# Designing a minibinder for Sphingobium cellulose synthase

The target, cellulose synthase from Sphingobium (possibly a single domain): MSEVMRRLMPDQSASGDPKGLALLVAMTAAEIWNTATPAQAHGFFLAVGRKLAAAEPMDDATDLTLLATRANKLWAALDWGHVIFCMEQEGIAIRHQGLPPALDGDVEGLWSEVISAVLEGAYDSWFRALGSGDTLVTRRVDFNGGALDLWHGR

The starting binder: MSEKEKKDEEDEKRVAELTAELKQIVKEAKDLMKSKDKDKKKIKKLAKEIFKISDEILELIKGKKRVSYHILKLRLMNRKEEFEKFL

Predicted complex (target, then binder):
């Protein structure tokens, strides 16, 4: 059982009201964006994404179909939609759809910046572990309506 | 074990050997380019070897669906582009 799945086990469900937790996340993001440059704030949530990836290693996924299956098991458990990978000539297109469109209490509208940076960090970490190291890039291509397009490649 | 599985295992071992050899040759070439005593003829020889080994790896992984091999292909394309100017 992965570390993420262990943290989500129902018999450890003494978590607070979802609305209160969403508000805490929204205010945390707002404070970070208020006290740091946009690049530093983005880097913070990239690091959150890397931490998520470390808790759910994917380095035994031998092809993109298996990688998508394992990632989608995680995303379903988090209610964060699903991913499709498309192998292309110069890289891998990453299409992540069905993300929560908003976060309760997020009056600054930072949710899209937060969740896209977290996912960017997670996918970057997984592909680095699969062999890309520091010679390929991960970047955001587009984010609209709960659909995030990323790129990993040349 | 099927004949296909045996060949894939042999190819995987050969890819690992060639990748390790390539890493050493690239390091040698880069060390030579950093030195004040740049031997242009030796740098060109190493660049040719880098291309040869890279193409050998590319042929071994051709048509295989492993994600690690797709990533390796992209990295080899970057490596060849880096050394092309010395040929």

All structures and binding outcomes here are computed predictions, not measurements.

## Step 1

What does Arg66→Asp + Ile71→Thr + Leu74→Ile do to the binder? Its loop residue Arg66 grazes the target's Thr62. On helix 3, Ile71 lies against the target's Leu130, Gly131 and Ser132, and Leu74 against Glu90, Gly91, Leu136 and Arg154.

Computed binding drops sharply, with no reliable pose, so the starting design remains the incumbent, the best so far. Polar threonine and branched isoleucine may disturb the packing.

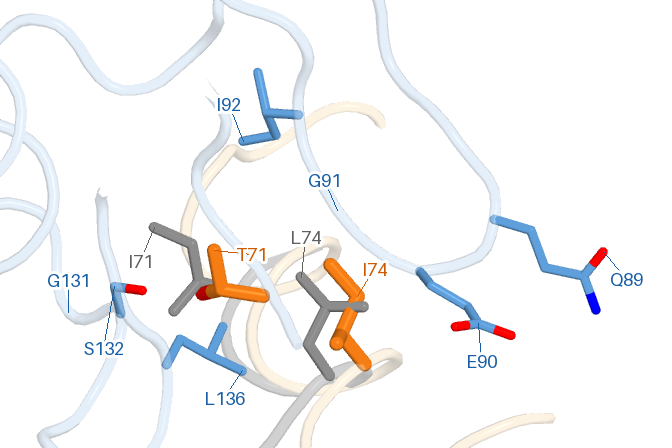
Leu74→Ile and Ile71→Thr near the target's Glu90, Gly131 and Leu136, with old side chains gray, new ones orange and target residues blue. Dashes in these pictures mark polar contacts in a single prediction; some don't hold up in repeat predictions, and the text doesn't count them.

## Step 2

How does Val67→Leu + Glu81→His fare? Val67 shares a backbone hydrogen bond with the target's Thr62 and touches Asp63, Leu64 and Leu130. Glu81 forms a salt bridge with the target's Arg154.

The variant is a poorer predicted binder and is dropped. The new leucine keeps valine's contacts, but histidine merely rests against Arg154. Losing the charge pair is a plausible cause.

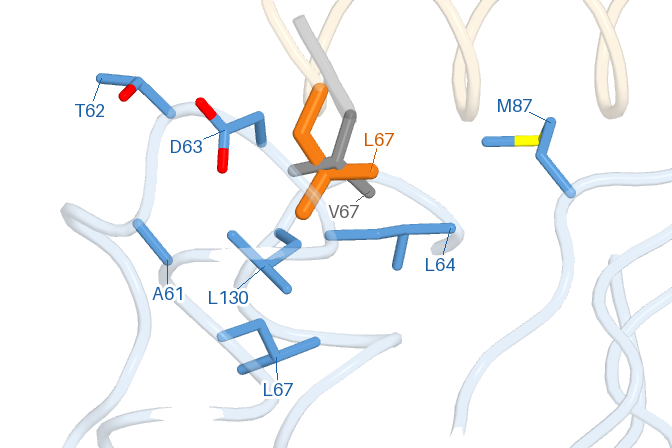
Val67→Leu beside the target's Thr62, Leu64 and Leu130.

## Step 3

What follows from Arg14→Lys + Asn78→Arg + Glu82→Lys? Only Asn78 has steady target contacts, hydrogen bonding to Arg154 and the Thr135 backbone.

The calculation strongly disfavors this set and finds no convincing pose. Added positive charge near the target's Arg154 may be repelled.

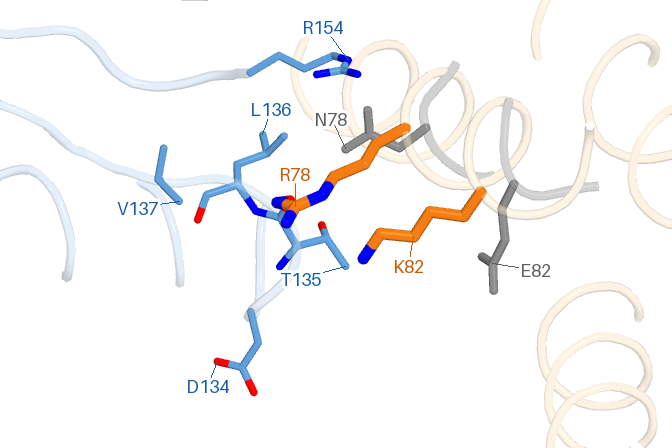
Asn78→Arg and Glu82→Lys near the target's Thr135 and Arg154.

## Step 4

What about Arg66→Asn + Val67→Pro + Asn78→Ser? Arg66 brushes the target's Thr62, Val67 bonds to its backbone, and Asn78 links to Thr135 and Arg154.

Predicted binding is far weaker, and the placement uncertain. Proline has no backbone NH to donate, and serine may be too short to replace asparagine's bonds.

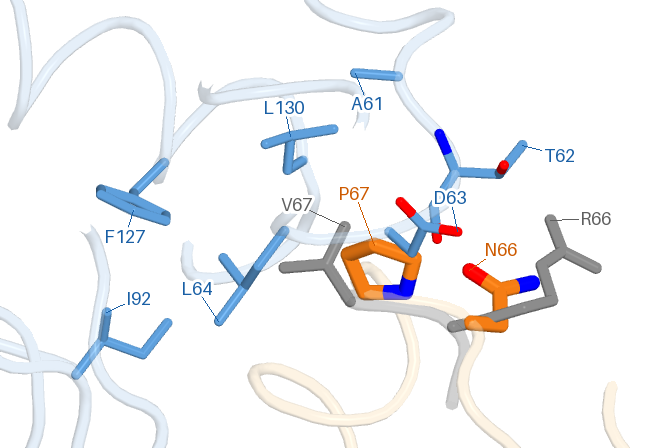
Val67→Pro and Arg66→Asn, laid onto the earlier pose, near the target's Thr62 and Leu64.

## Step 5

Where does Arg66→His + His70→Phe lead? Arg66 barely reaches the target, while His70 sits against its Met87 and Ile92 and hydrogen bonds to the Glu88 backbone.

Computed binding goes down, and the incumbent stays. His66 now leans on Thr62, and Phe70 on Met87, Gly91 and Ile92. Phenylalanine cannot make histidine's hydrogen bond, which may explain the loss.

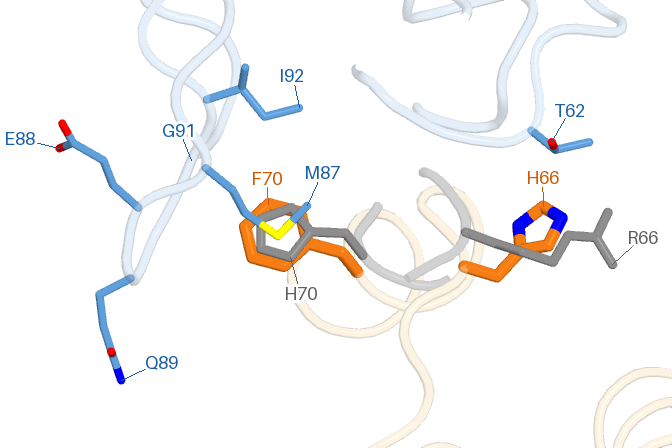
His70→Phe and Arg66→His near the target's Thr62, Met87 and Glu88.

## Step 6

How does the binder respond to Lys65→Gln + Val67→Ile + Lys73→Arg? Lys65 skims the target's Thr62 and Asp63, Val67 nestles by Leu64 and Leu130, and Lys73 has no steady partner.

This set is expected to enhance affinity and becomes the incumbent. Gln65 remains peripheral. Ile67 keeps the backbone bond and adds packing against the target's Thr62 and Leu67, while Arg73 hydrogen bonds to the backbone of Glu88 and Gln89. Either fuller packing or arginine's forked donor group could be responsible.

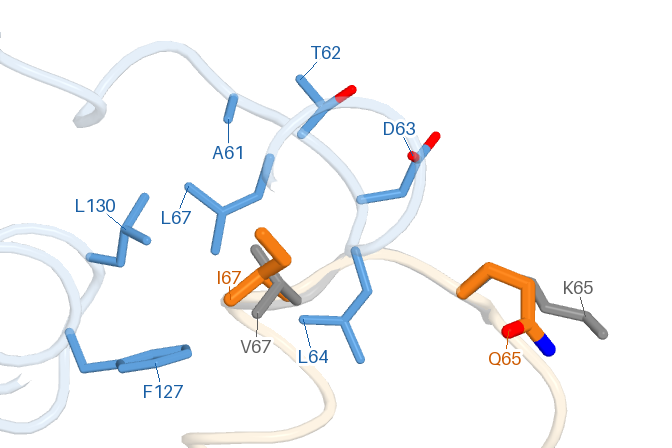
Val67→Ile and Lys65→Gln near the target's Thr62, Leu64 and Leu67.

## Step 7

What comes of Ile71→Val + Arg73→Gln + Arg75→Tyr? Ile71 covers the target's Leu130 to Ser132, and Arg73 bonds to Glu88 and Gln89. Arg75 hydrogen bonds to Thr135 and the Gly131 backbone and touches Leu136.

The result is a much poorer predicted binder with no dependable pose. Removing both arginines probably costs hydrogen bonds, and valine offers less surface for packing.

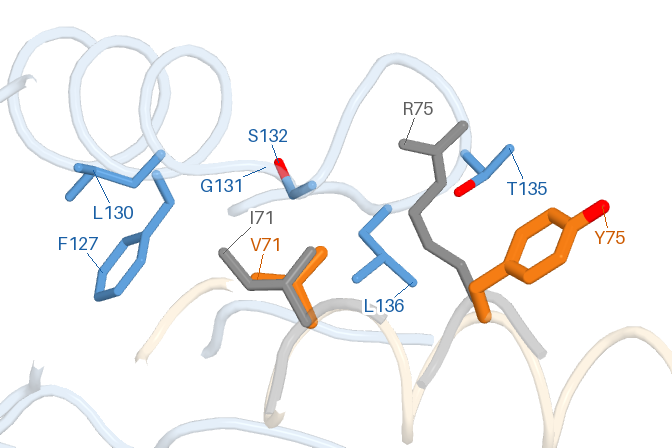
Ile71→Val and Arg75→Tyr near the target's Leu130, Gly131 and Thr135.

## Step 8

How does Ile71→Met + Asn78→Gln + Glu81→Arg compare? Ile71 rests on the target's Leu130 to Ser132, Asn78 bonds to Thr135 and Arg154, and Glu81 pairs with Arg154.

Computed binding plunges, leaving the pose unresolved. Turning a salt bridge into two facing positive charges is a likely contributor.

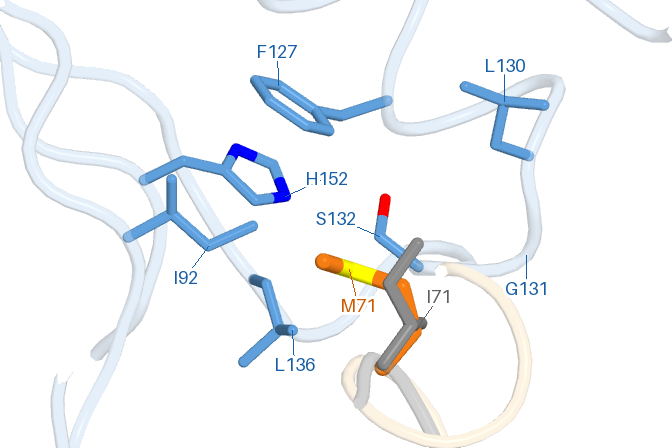
Ile71→Met near the target's Phe127, Leu130 and Leu136.

## Step 9

What happens with Ile67→Phe + Ile71→Glu + Arg73→Leu? Both isoleucines touch the target's Leu130, and Arg73 bonds to the backbone of Glu88 and Gln89.

These substitutions are expected to reduce affinity greatly, and no credible pose emerges. Glutamate brings charge to a greasy patch, phenylalanine may crowd it, and leucine's side chain cannot hydrogen bond.

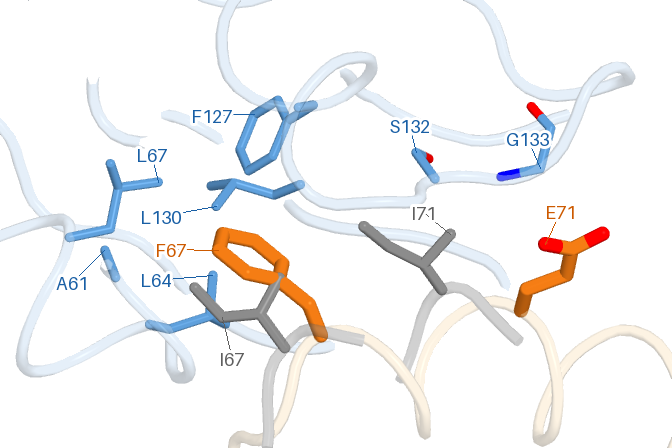
Ile67→Phe and Ile71→Glu near the target's Leu64, Phe127 and Leu130.

## Step 10

What is the effect of Arg73→His + Arg75→Tyr? Arg73 bonds to the target's Glu88 and Gln89, and Arg75 to Gly131 and Thr135.

The pair is heavily disfavored by the calculation, which cannot settle on a pose. Rigid rings may miss the acceptors that flexible arginines reach.

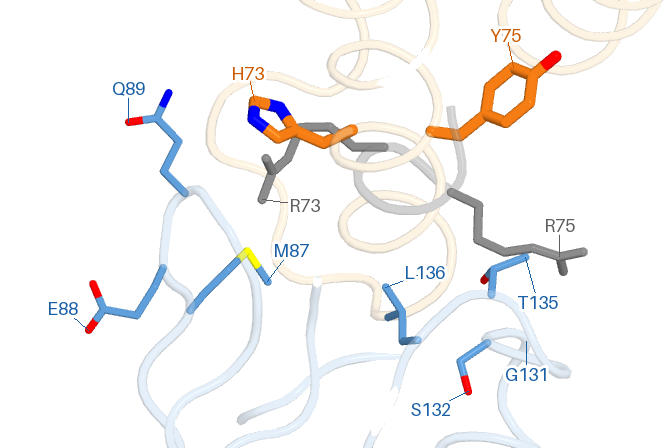
Arg75→Tyr and Arg73→His near the target's Glu88, Gln89 and Gly131.

## Step 11

What does Arg75→Met + Met77→Val bring? Arg75 bonds to the target's Gly131 and Thr135, while Met77 contacts Arg154 through packing and a backbone hydrogen bond.

The variant is predicted to bind far more weakly, without a trustworthy pose. Methionine lacks arginine's donors, and valine is shorter than the methionine it replaces and less suited to a helix. Either could matter.

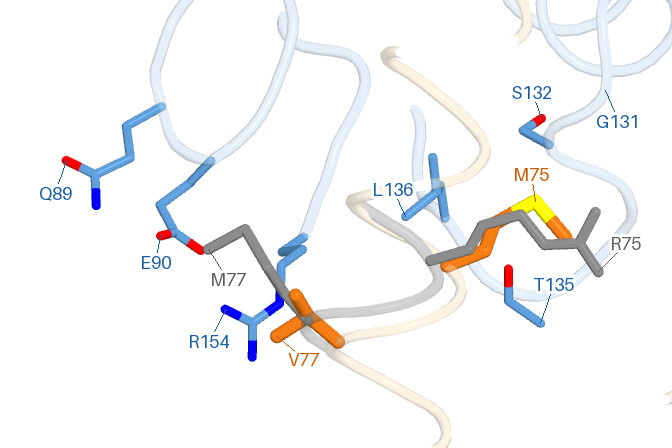
Arg75→Met and Met77→Val near the target's Gly131, Thr135 and Arg154.

## Step 12

How does Ser68→Asp + Arg73→Leu + Leu74→Ala turn out? Ser68 grazes the target's Leu130, Arg73 bonds to Glu88 and Gln89, and Leu74 lies among Glu90, Gly91, Leu136 and Arg154.

Computed binding falls steeply, and the binder cannot be placed with confidence. Alanine probably leaves a gap, compounding the loss of arginine's bonds.

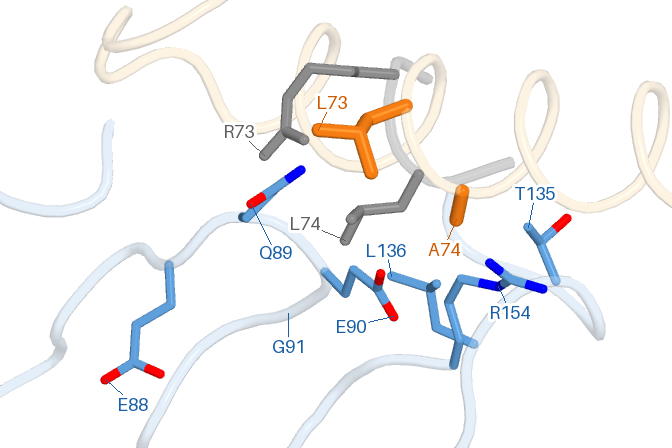
Leu74→Ala and Arg73→Leu near the target's Gln89, Glu90 and Leu136.

## Step 13

What about Gln65→Asn + Arg73→Tyr + Leu76→Ala? Gln65 brushes the target's Thr62 and Asp63, Arg73 bonds to Glu88 and Gln89, and Leu76 has no lasting target contact.

This is a far poorer predicted binder, with its pose in doubt. Losing Arg73 is one explanation, though trimming Leu76 could also loosen the binder's own fold.

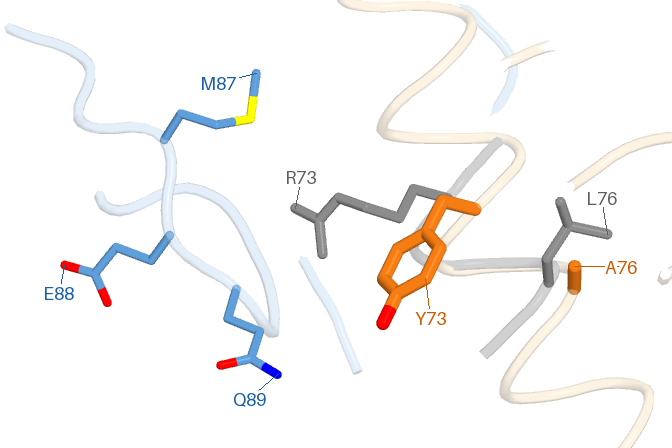
Arg73→Tyr and Leu76→Ala near the target's Met87, Glu88 and Gln89.

## Step 14

Where does Arg66→Asn + Arg75→Lys leave the design? Arg66 skims the target's Thr62, and Arg75 bonds to Gly131 and Thr135.

Computed binding goes down, so the step 6 design stays. Asn66 remains marginal. Lys75 keeps the Gly131 bond but not the one to Thr135, and Arg73 loses both its bonds. Lysine's single amino group may replace arginine only partly.

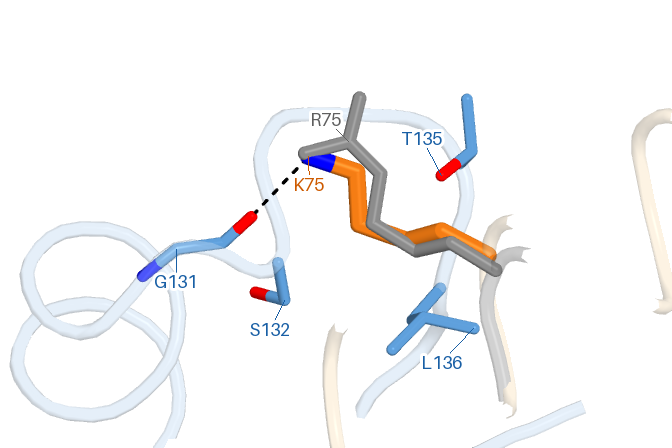
Arg75→Lys near the target's Gly131, Thr135 and Leu136.

## Step 15

What does Gln24→Lys + Lys52→Glu + Leu58→Trp do? Gln24 is on helix 1, the others on helix 2, and none steadily touches the target.

The calculation favors this variant, which becomes the incumbent. Lys24 and Glu52 make no steady target contact, but Trp58 packs against the target's Met87, Glu88 and Gln89. The binder's Asp55 now bonds to Gln89, Ile61 touches Met87, and Gln65 gains a backbone bond with Leu64, although Ile67 and Arg73 lose some contacts. The large ring probably helps bring helix 2 into the interface, but it is not tested alone.

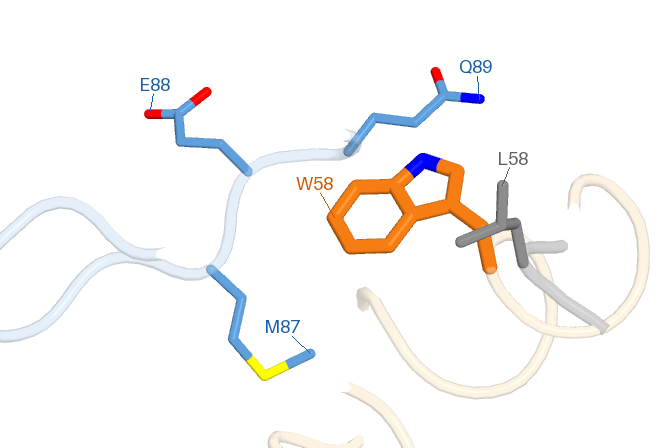
Leu58→Trp beside the target's Met87, Glu88 and Gln89, with the old binder laid onto the new pose.

## Step 16

How does Ile71→Leu + Arg79→Asp fare? Ile71 now touches the target's Ile92, Phe127 and Leu130 to Ser132, while Arg79 has no steady partner.

The variant is predicted to bind more tightly and takes over as the incumbent. Leu71 trades Ile92 for Leu136, and Ile67 regains the target's Leu67 and Leu130 while giving up Ile92 and Phe127. Leucine's shape may fit this patch better, though Asp79, without steady contact, could contribute through charge.

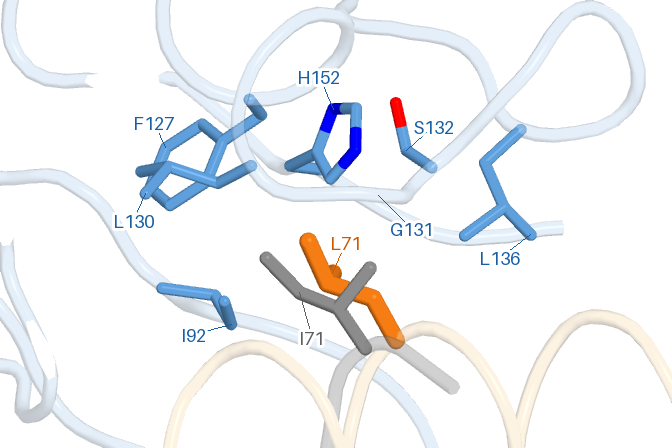
Ile71→Leu near the target's Phe127, Leu130 and Leu136.

## What this target wants

The best design combines steps 6, 15 and 16. It has a confidently modelled interface and is a far better predicted binder than the start: MSEKEKKDEEDEKRVAELTAELKKIVKEAKDLMKSKDKDKKKIKKLAKEIFEISDEIWELIKGKQRISYHLLRLRLMNDKEEFEKFL

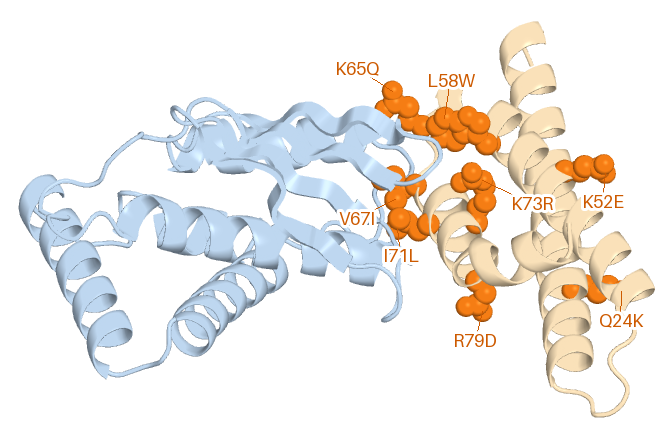
The final complex, target pale blue and binder pale orange, with side chains that differ from the start as orange spheres.

Since every step changes several residues, individual preferences are inferences. The predictions favor aliphatic side chains along binder helix 3: Ile67 against the target's Leu64 and Leu130, Leu71 against Phe127 and Leu130, and Leu74 against Leu136. On helix 2, they favor a large aromatic, Trp58, over the target's Met87 to Gln89.

Around this packing, they favor hydrogen bonds to the target's backbone: His70 to Glu88 and Gly91, Arg73 to Gln89, Arg75 to Gly131, and the main chain at 65 and 67 to Leu64 and Thr62. Acidic Glu81 pairs with the target's Arg154, and basic Lys80 with Glu90, despite lying close to Arg154. Asn78 is worth keeping, as every variant replacing it scores poorly.

The calculations argue against proline or phenylalanine at 67, small or polar residues at 71, alanine or isoleucine at 74, replacing His70, Arg73 or Arg75, and positive charge at 78 or 81.